User: The target is a bacterial group I intron-associated PD-(D/E)XK endonuclease: MDWQTVELLGYTHYSSQGFTILTALVRNDGYDFVAEKDGDFIRVNVKCAGLKDKTNPDSWCISEASGSKVCASRNGRAKKSKVDVYLTYLPQHGRFLELPGDFFDGSVSKSKRIPKHFLK

The starting nanobody, numbered sequentially like the target and not by an antibody scheme, is: QVQLQESGGGLVQPGGSLRLSCAASGFTFFLYAMSWVRQAPGEGREWVSSIMSISGIAYYADSVKGRFTIARDNVKNTLYLLMDSLKSDDTAVYYCARPSITGDDEYDSWGQGTQVTVSS

Backbone model:
Amino acid sequence: MDWQTVELLGYTHYSSQGFTILTALVRNDGYDFVAEKDGDFIRVNVKCAGLKDKTNPDSWCISEASGSKVCASRNGRAKKSKVDVYLTYLPQHGRFLELPGDFFDGSVSKSKRIPKHFLK
Amino acid sequence: QVQLQESGGGLVQPGGSLRLSCAASGFTFFLYAMSWVRQAPGEGREWVSSIMSISGIAYYADSVKGRFTIARDNVKNTLYLLMDSLKSDDTAVYYCARPSITGDDEYDSWGQGTQVTVSS
């Protein structure tokens, strides 16, 4: 699934819950869109999970930078202080996770495994 | 330091209702998914319900669907479990828990638990 389709699915994830989707005319690095509801503005970066090891079904990962083999990130770079949520698509489950913007904090790598309990 | 404190448990007759609360502090509550987990006497811990951080989408164990409602108040940093049509099988210690994003453990933080007893 291409990143354009995943991003559109991300819009639907929030708009179906009553959020307004705001996009910039001039795109900045860091987040893909803003979801707004009741005066709260949530900076959203859309990710698609990919298998780090195709032989291990528990090896689903997302990357802070672009490079996922399952889905490509559009702009590749999110700065930690500019993202509230990594809206993460799970291709084999057909659904999203909402991972917090500090998901990569303390990681020694730009790629981080999604804990198994989120993959059920 | 993450702190979770449950309240609202008690003794109730079958068919009765209770509302559990969990006061959360020491982390940015609205960015994290939250869960209720219960443990009956002599049993292992059983997942009851989870709620997404931003969208508020909720998930339930089959044993409680249609009877229990998970909710959150991100302004008050409080997680709720509304329990209706209670059965003797619902007797357990109920824990508020935060799903882990960093490790092998399913949850990285737990409350002390609140006892719910359903007796005829």
């Amino acid at each position: 699934m291409d990143w354009q389709t995943v991003e559109l699915l991300g819009y639907t994830h929030y708009s179906s819950q009553g959020f307004t989707i705001l996009t910039a005319l001039v795109r900045n690095d860091g987040y893909d869109f803003v979801a707004e509801k009741d005066g709260d503005f949530i900076r959203v970066n859309v990710k698609c999970a990919g298998l780090k090891d195709k032989t291990n079904p528990d090896s689903w990962c997302i990357s802070e930078a672009s490079g996922s083999k399952v889905c490509a990130s559009r702009n590749g770079r999110a700065k930690k202080s500019k993202v509230d949520v990594y809206l993460t698509y799970l291709p084999q489950h057909g659904r999203f996770l909402e991972l917090p913007g500090d998901f990569f904090d303390g990681s020694v790598s730009k790629s981080k495994r999604i804990p198994k309990h989120f993959l059920k | 330091q993450v702190q979770l404190q449950e309240s609202g448990g008690g003794l109730v007759q079958p068919g009765g209702s209770l509302r559990l609360s969990c006061a959360a502090s020491g982390f940015t509550f609205f960015l994290y998914a939250m869960s209720w987990v219960r443990q009956a006497p002599g049993e292992g811990r059983e997942w009851v319900s989870s709620i997404m951080s931003i969208s508020g989408i909720a998930y339930y164990a089959d044993s409680v669907k249609g009877r229990f409602t998970i909710a959150r108040d991100n302004v008050k940093n409080t997680l709720y479990l509304l329990m209706d049509s209670l059965k003797s099988d619902d007797t357990a210690v109920y824990y508020c828990a935060r799903p882990s994003i960093t490790g092998d453990d399913e949850y990285d933080s737990w409350g002390q638990g609140t006892q719910v007893t359903v007796s005829s």

Reply: Every gain, loss or lack of change described here, like every structure, is computed rather than measured.

User: How does a mutant with the binder replacements L31I, S53D and I57M fare?

Reply: It ranks far worse than the start, which remains the incumbent, and cannot be placed on the target with confidence. In the starting binder, Leu31 of CDR1 grazes target Asp84 and Pro100, while in CDR2, Ser53 hydrogen-bonds to target Glu98 and Ile57 rests against target Gln17. An aspartate beside that glutamate would plausibly be repelled, though the three replacements cannot be judged separately.

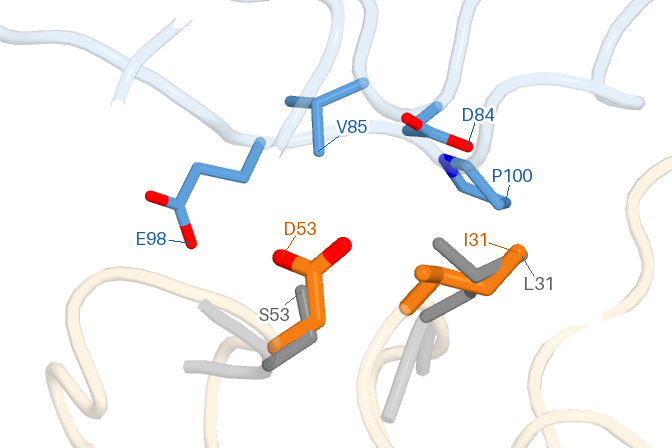
L31I and S53D beside target Asp84, Val85, Glu98 and Pro100, with old side chains gray, new ones orange and target residues blue. Here and below, any dashes link polar atoms that lie close in one sampled model; the description keeps to bonds found in a majority of the models.

User: What about I54L alone?

Reply: Predicted binding is weaker. Binder Ile54, in CDR2, nestles among target Tyr14, Phe19, Ile42 and Glu98, and its backbone hydrogen-bonds to that glutamate. The leucine mutant has no reliable pose. Since leucine is equally large and similarly hydrophobic, the position of the side chain's branch probably matters here.

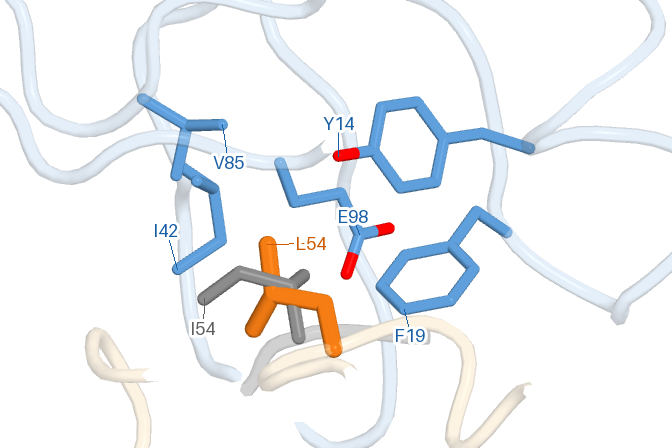
I54L among target Tyr14, Phe19, Ile42 and Glu98.

User: And S55M with I57D?

Reply: The pair underperforms badly in silico. Binder Ser55 lies against target His13 and Tyr14 and hydrogen-bonds to target Glu98 through both backbone and side chain. Methionine lacks the hydroxyl, and aspartate puts a charge where binder Ile57 meets target Gln17. Either could hurt, but the mutant's placement is too uncertain to tell.

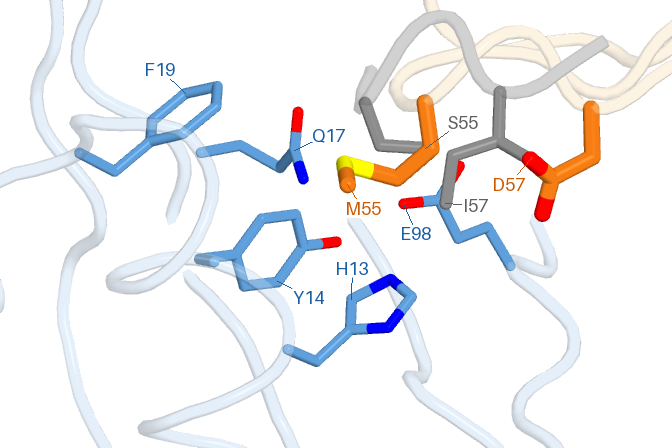
S55M and I57D near target His13, Tyr14, Gln17 and Glu98.

User: What does S55N do?

Reply: It ranks far worse, with no dependable binding geometry. Asparagine can donate hydrogen bonds, so polarity alone seems insufficient. The likely requirement is a side chain as small as serine, able to reach target Glu98 while fitting beside target His13.

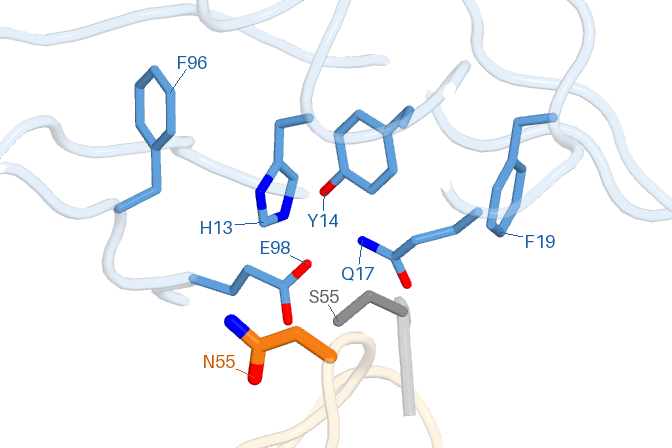
S55N beside target His13, Tyr14 and Glu98.

User: How does M52N compare?

Reply: Predicted binding is much weaker. Binder Met52, in CDR2, leans on target His13 and Glu98, whereas the mutant finds no convincing position. With the rest of the binder as it stands, the shorter, polar side chain apparently fails to make up for methionine's packing.

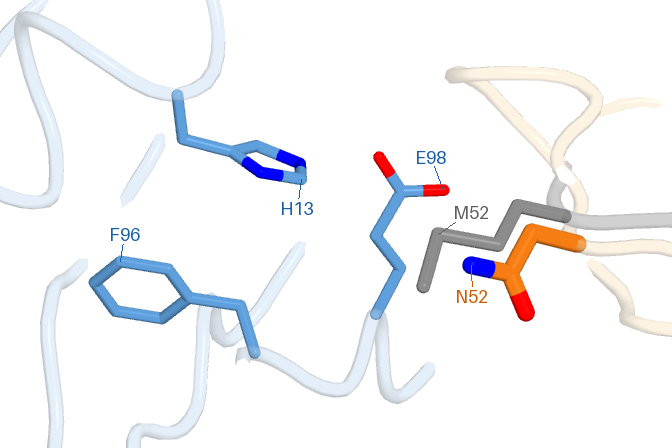
M52N with target His13, Phe96 and Glu98.

User: What happens with L31H, I101W and E106K?

Reply: The modelled interface deteriorates. Binder His31 sits more firmly on target Asp84, and Trp101 in CDR3 covers the same target residues as isoleucine: Pro100, Phe103 and Phe118. However, binder Lys106 only brushes target His117, where glutamate offers packing and a backbone hydrogen bond.

Elsewhere, the binder gains contacts with target Ile42, Arg95 and Leu97, but its Met52 leaves target His13, its Ile57 leaves target Gln17, and its Ser53 loses a hydrogen bond to target Glu98. No single replacement can be blamed.

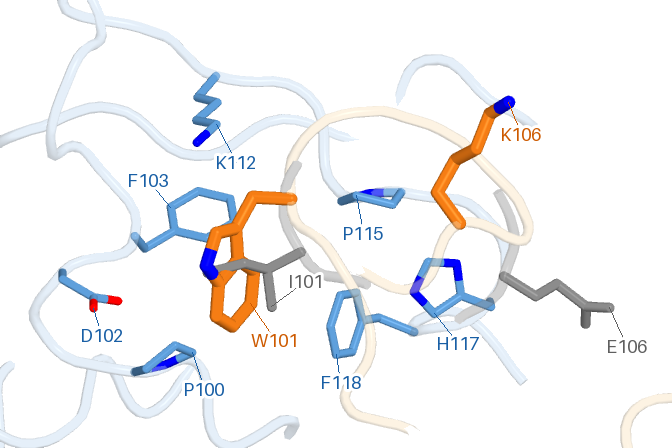
I101W and E106K near target Pro100, Phe103, His117 and Phe118.

User: And I54L combined with E106V?

Reply: This mutant ranks worse, and its pose is unresolved. Valine replaces the binder glutamate that contacts target His117, but I54L already underperforms alone, so the result shows only that E106V does not rescue it.

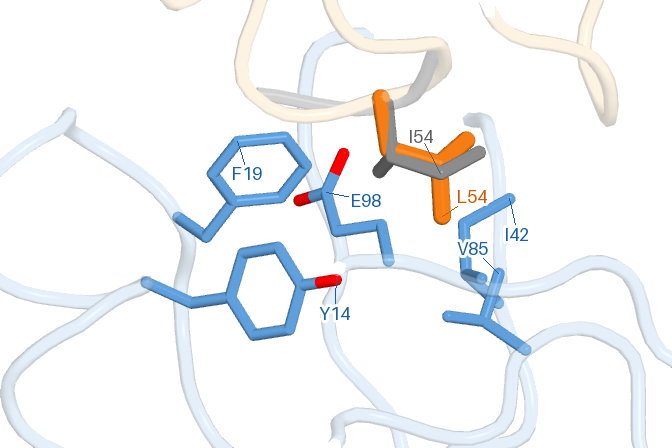
I54L surrounded by target Tyr14, Phe19, Ile42 and Val85.

User: What comes of S55Y and T102K?

Reply: Predicted binding is far weaker, and no trustworthy complex emerges. Binder Thr102, in CDR3, only skims target Lys112 and Pro115, while binder Ser55 is closely engaged with target Glu98. A bulky ring at 55 is a reasonable suspect given S55N, although the new lysine might also be repelled by target Lys112.

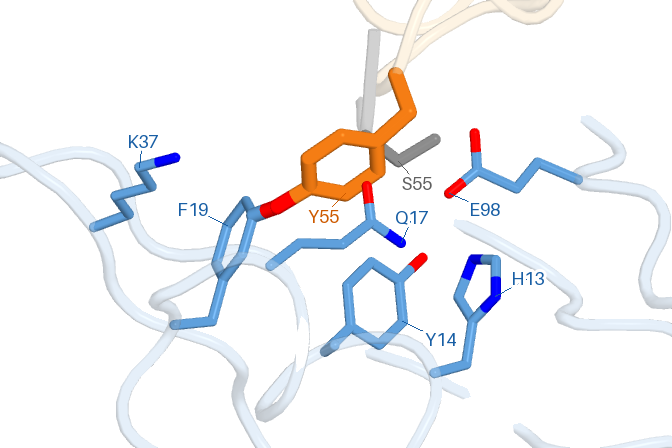
S55Y near target His13, Tyr14, Gln17 and Glu98.

User: How about S100H?

Reply: It underperforms in silico. Binder Ser100, in CDR3, makes a backbone hydrogen bond to target His117; histidine loses it and just grazes target Pro115. New packing appears on target Leu97, Phe118 and Lys120, but CDR2 gives up contacts with target His13 and Gln17 and a hydrogen bond to Glu98. The larger side chain may shift how the whole binder sits.

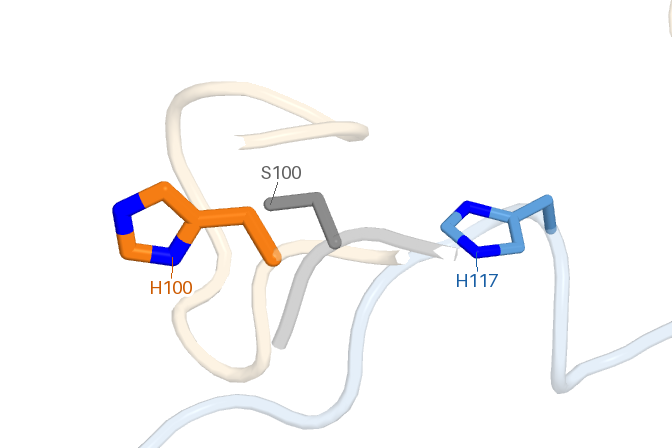
S100H beside target His117.

User: What is the result for I54K?

Reply: It ranks far worse, with no credible placement. Lysine would bring a charge into the hydrophobic patch of target Tyr14, Phe19 and Ile42. The cost of stripping water from it presumably outweighs any attraction to nearby target Glu98.

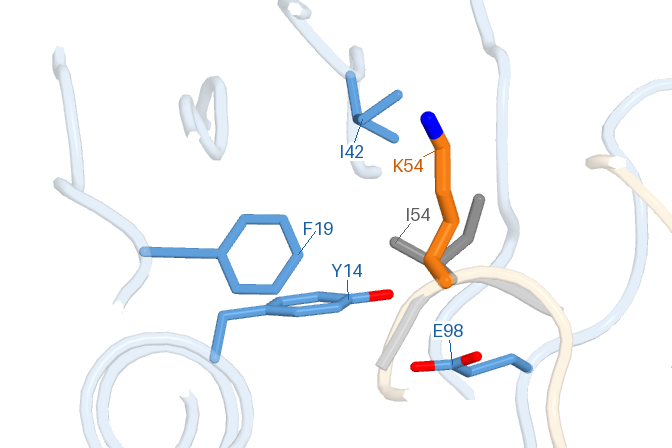
I54K laid onto the earlier design's pose, with target Tyr14, Phe19, Ile42 and Glu98.

User: What about A33I, M52N and Y59W?

Reply: The modelled interface improves, and this mutant becomes the incumbent. Binder Ala33 in CDR1 and Tyr59 in CDR2 have no steady target contact, whereas Ile33 reaches target Leu97, Glu98 and Phe118, and Trp59 lies on target Arg95 and Leu97. Binder Asn52 hydrogen-bonds to the backbone of target Phe96 and Glu98 and rests against Leu97 and Glu98 on that strand. The binder's framework Trp47 also meets target Lys120.

M52N alone ranks far worse, so context matters. Perhaps the larger hydrophobic neighbours hold the amide where it can pair with the strand.

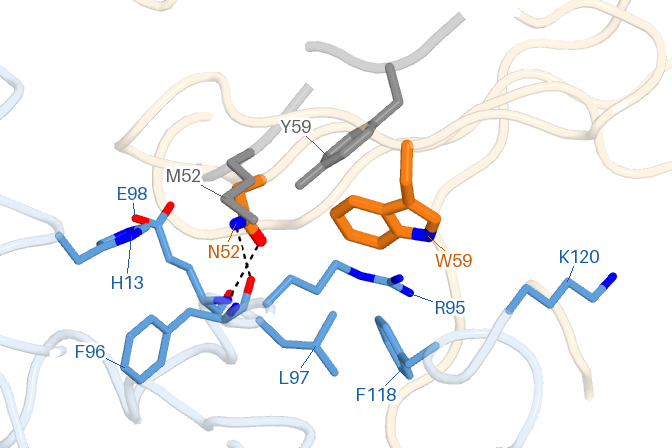
M52N and Y59W along target Arg95, Phe96, Leu97 and Glu98.

User: How do Y32R, S55Y and E106F fare on that background?

Reply: They underperform heavily in silico, leaving the binder's position uncertain. In the incumbent, Tyr32 of CDR1 rests on target Pro100 and hydrogen-bonds to target Asp102, Ser55 bonds to target Glu98, and Glu106 touches target His117. All three sites change together, but the result fits the other Ser55 replacements.

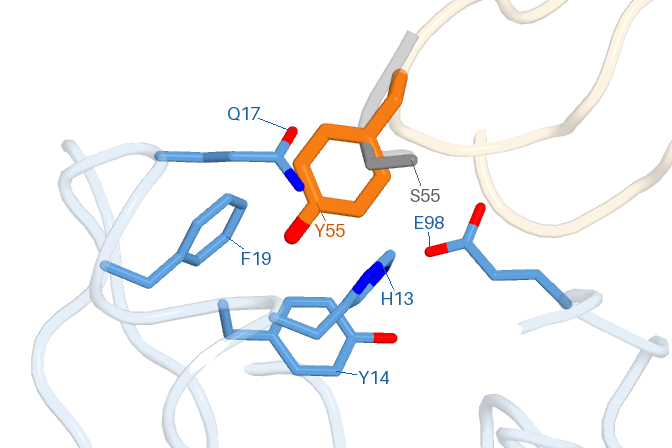
S55Y with target His13, Tyr14, Phe19 and Glu98.

User: And F30R with I101F?

Reply: Predicted binding is stronger, so both are carried forward. Binder Phe30, in CDR1, has no stable partner, while Arg30 forms a salt bridge with target Asp40. Binder Phe101 keeps isoleucine's packing on target Pro100, Phe103 and Phe118, a ring-rich patch that should suit it, though not its contact with target Asp102 or backbone bond to target Lys112.

Meanwhile, binder Asp104 gains a salt bridge with target Arg113, and both touches target Lys116 and bonds to its backbone. Binder Glu106 leaves target His117. Either replacement could be responsible for the improvement.

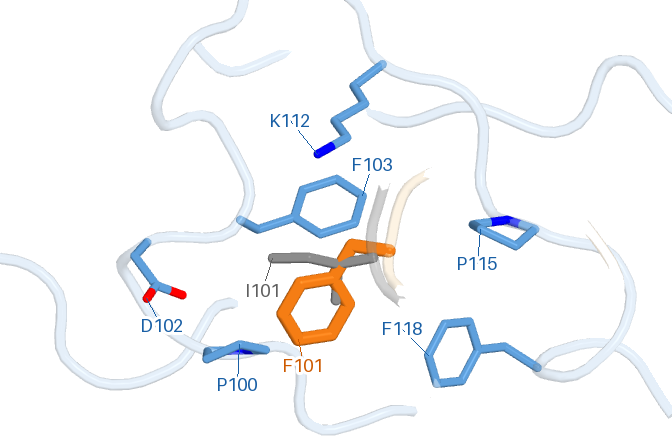
I101F against target Pro100, Phe103 and Phe118.

User: What does Y32F do?

Reply: It ranks worse than the incumbent. The ring still covers target Pro100, but without the hydroxyl the hydrogen bond to target Asp102 disappears. The binder also loses Ile33's packing on target Leu97, Ser100's bond to target His117 and Asp104's salt bridge with target Arg113, while gaining packing on target Pro115 and His117. The hydroxyl may therefore help align neighbouring contacts too.

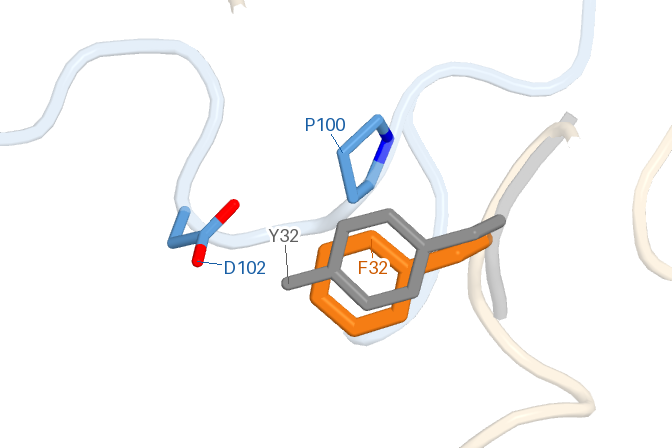
Y32F beside target Pro100 and Asp102.

User: What happens with S53R and I54N?

Reply: Predicted binding is much weaker, and no pose is well supported. Both original binder residues hold target Glu98 through their backbones. Arginine may crowd that arrangement, and asparagine is probably too polar for target Tyr14, Phe19 and Ile42, but their effects are not isolated.

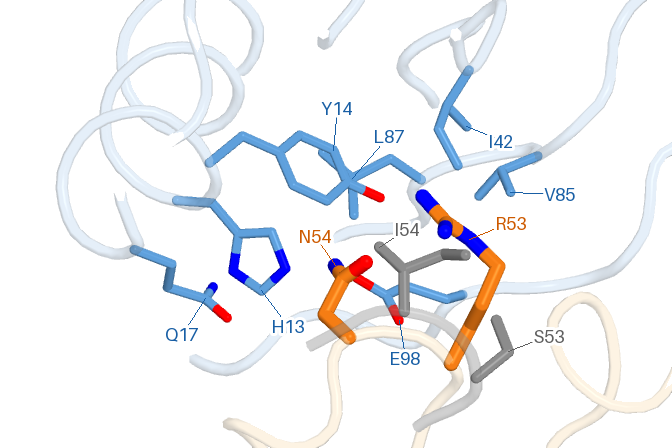
S53R and I54N laid onto the earlier design's pose, near target Tyr14, Ile42 and Glu98.

User: How does G103D fare?

Reply: It outperforms the incumbent in silico and takes its place. Like glycine, binder Asp103 in CDR3 makes only glancing contact with target Pro115 and His117, so its own contacts do not explain the gain. Neighbouring binder Thr102 acquires a hydrogen bond to target Lys112, possibly because replacing a flexible glycine steadies the loop.

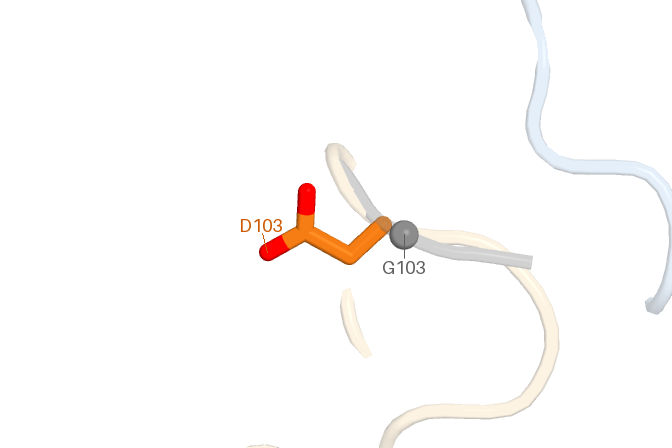
G103D, with no target residue close enough to be drawn.

User: What about I54L, W59Y and F101I?

Reply: The modelled interface deteriorates, and the incumbent stays. Binder Leu54 keeps target Tyr14, Ile42 and the backbone bond to Glu98, but no longer packs against Phe19 or Glu98. Binder Tyr59 touches and hydrogen-bonds to target Arg95, yet lacks tryptophan's reach to target Leu97, Phe118 and Lys120. Binder Ile101 misses target Leu99, which Phe101 contacts in the incumbent.

Binder Asn52 also slips off target Leu97, and binder Asp105 loses its salt bridge with target Lys120. Thinner packing at several sites is the likely cause.

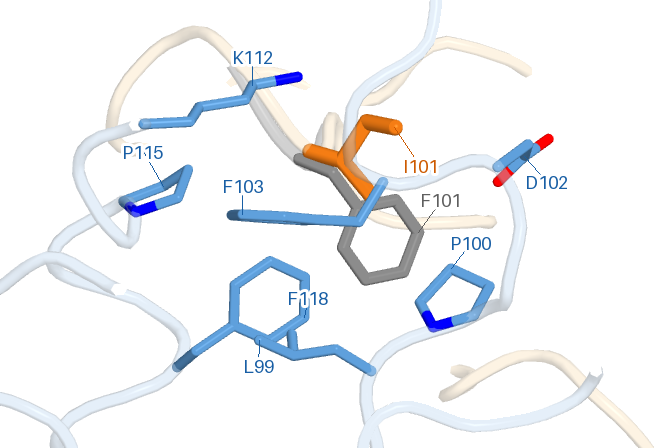
F101I near target Leu99, Pro100, Phe103 and Phe118.

User: Which design is best overall?

Reply: The one carrying F30R, A33I, M52N, Y59W, I101F and G103D ranks far better than the start and has a confidently predicted interface: QVQLQESGGGLVQPGGSLRLSCAASGFTFRLYIMSWVRQAPGEGREWVSSINSISGIAWYADSVKGRFTIARDNVKNTLYLLMDSLKSDDTAVYYCARPSFTDDDEYDSWGQGTQVTVSS

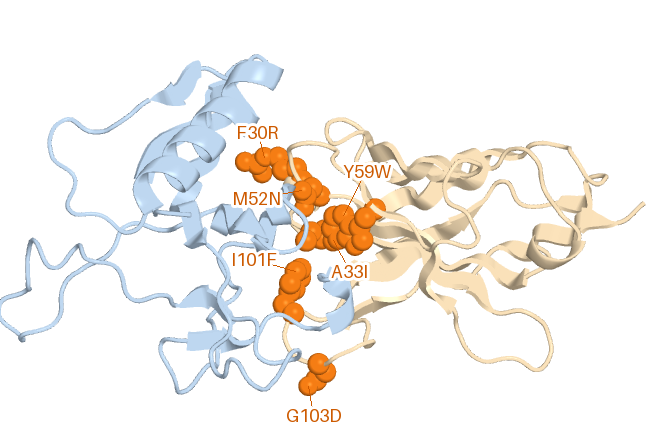
The final complex, with the target pale blue, the binder pale orange and side chains that differ from the start as orange spheres.

User: What does this target want from a binder?

Reply: The predictions favor a CDR2 built around target Glu98, with small serines at binder positions 53 and 55 supplying hydrogen bonds and Ile54 fitting against target Tyr14, Phe19 and Ile42. Binder Asn52 pairs with the target strand's backbone when accompanied by hydrophobic Ile33 and Trp59, which cover target Leu97 and Phe118.

They also favor Tyr32, whose hydroxyl reaches target Asp102, and Ser100, whose backbone bonds to target His117. Binder Phe101 on the hydrophobic patch around target Phe103 is favored together with Arg30 opposite target Asp40. In CDR3, Asp104 and Asp105 complement target Arg113 and Lys120, and aspartate is preferred to glycine at binder position 103.

The changes to avoid, according to these predictions, are larger side chains at binder positions 53 and 55, polar or charged residues or even leucine at 54, histidine at 100, loss of the hydroxyl at 32, and Asn52 without its accompanying replacements.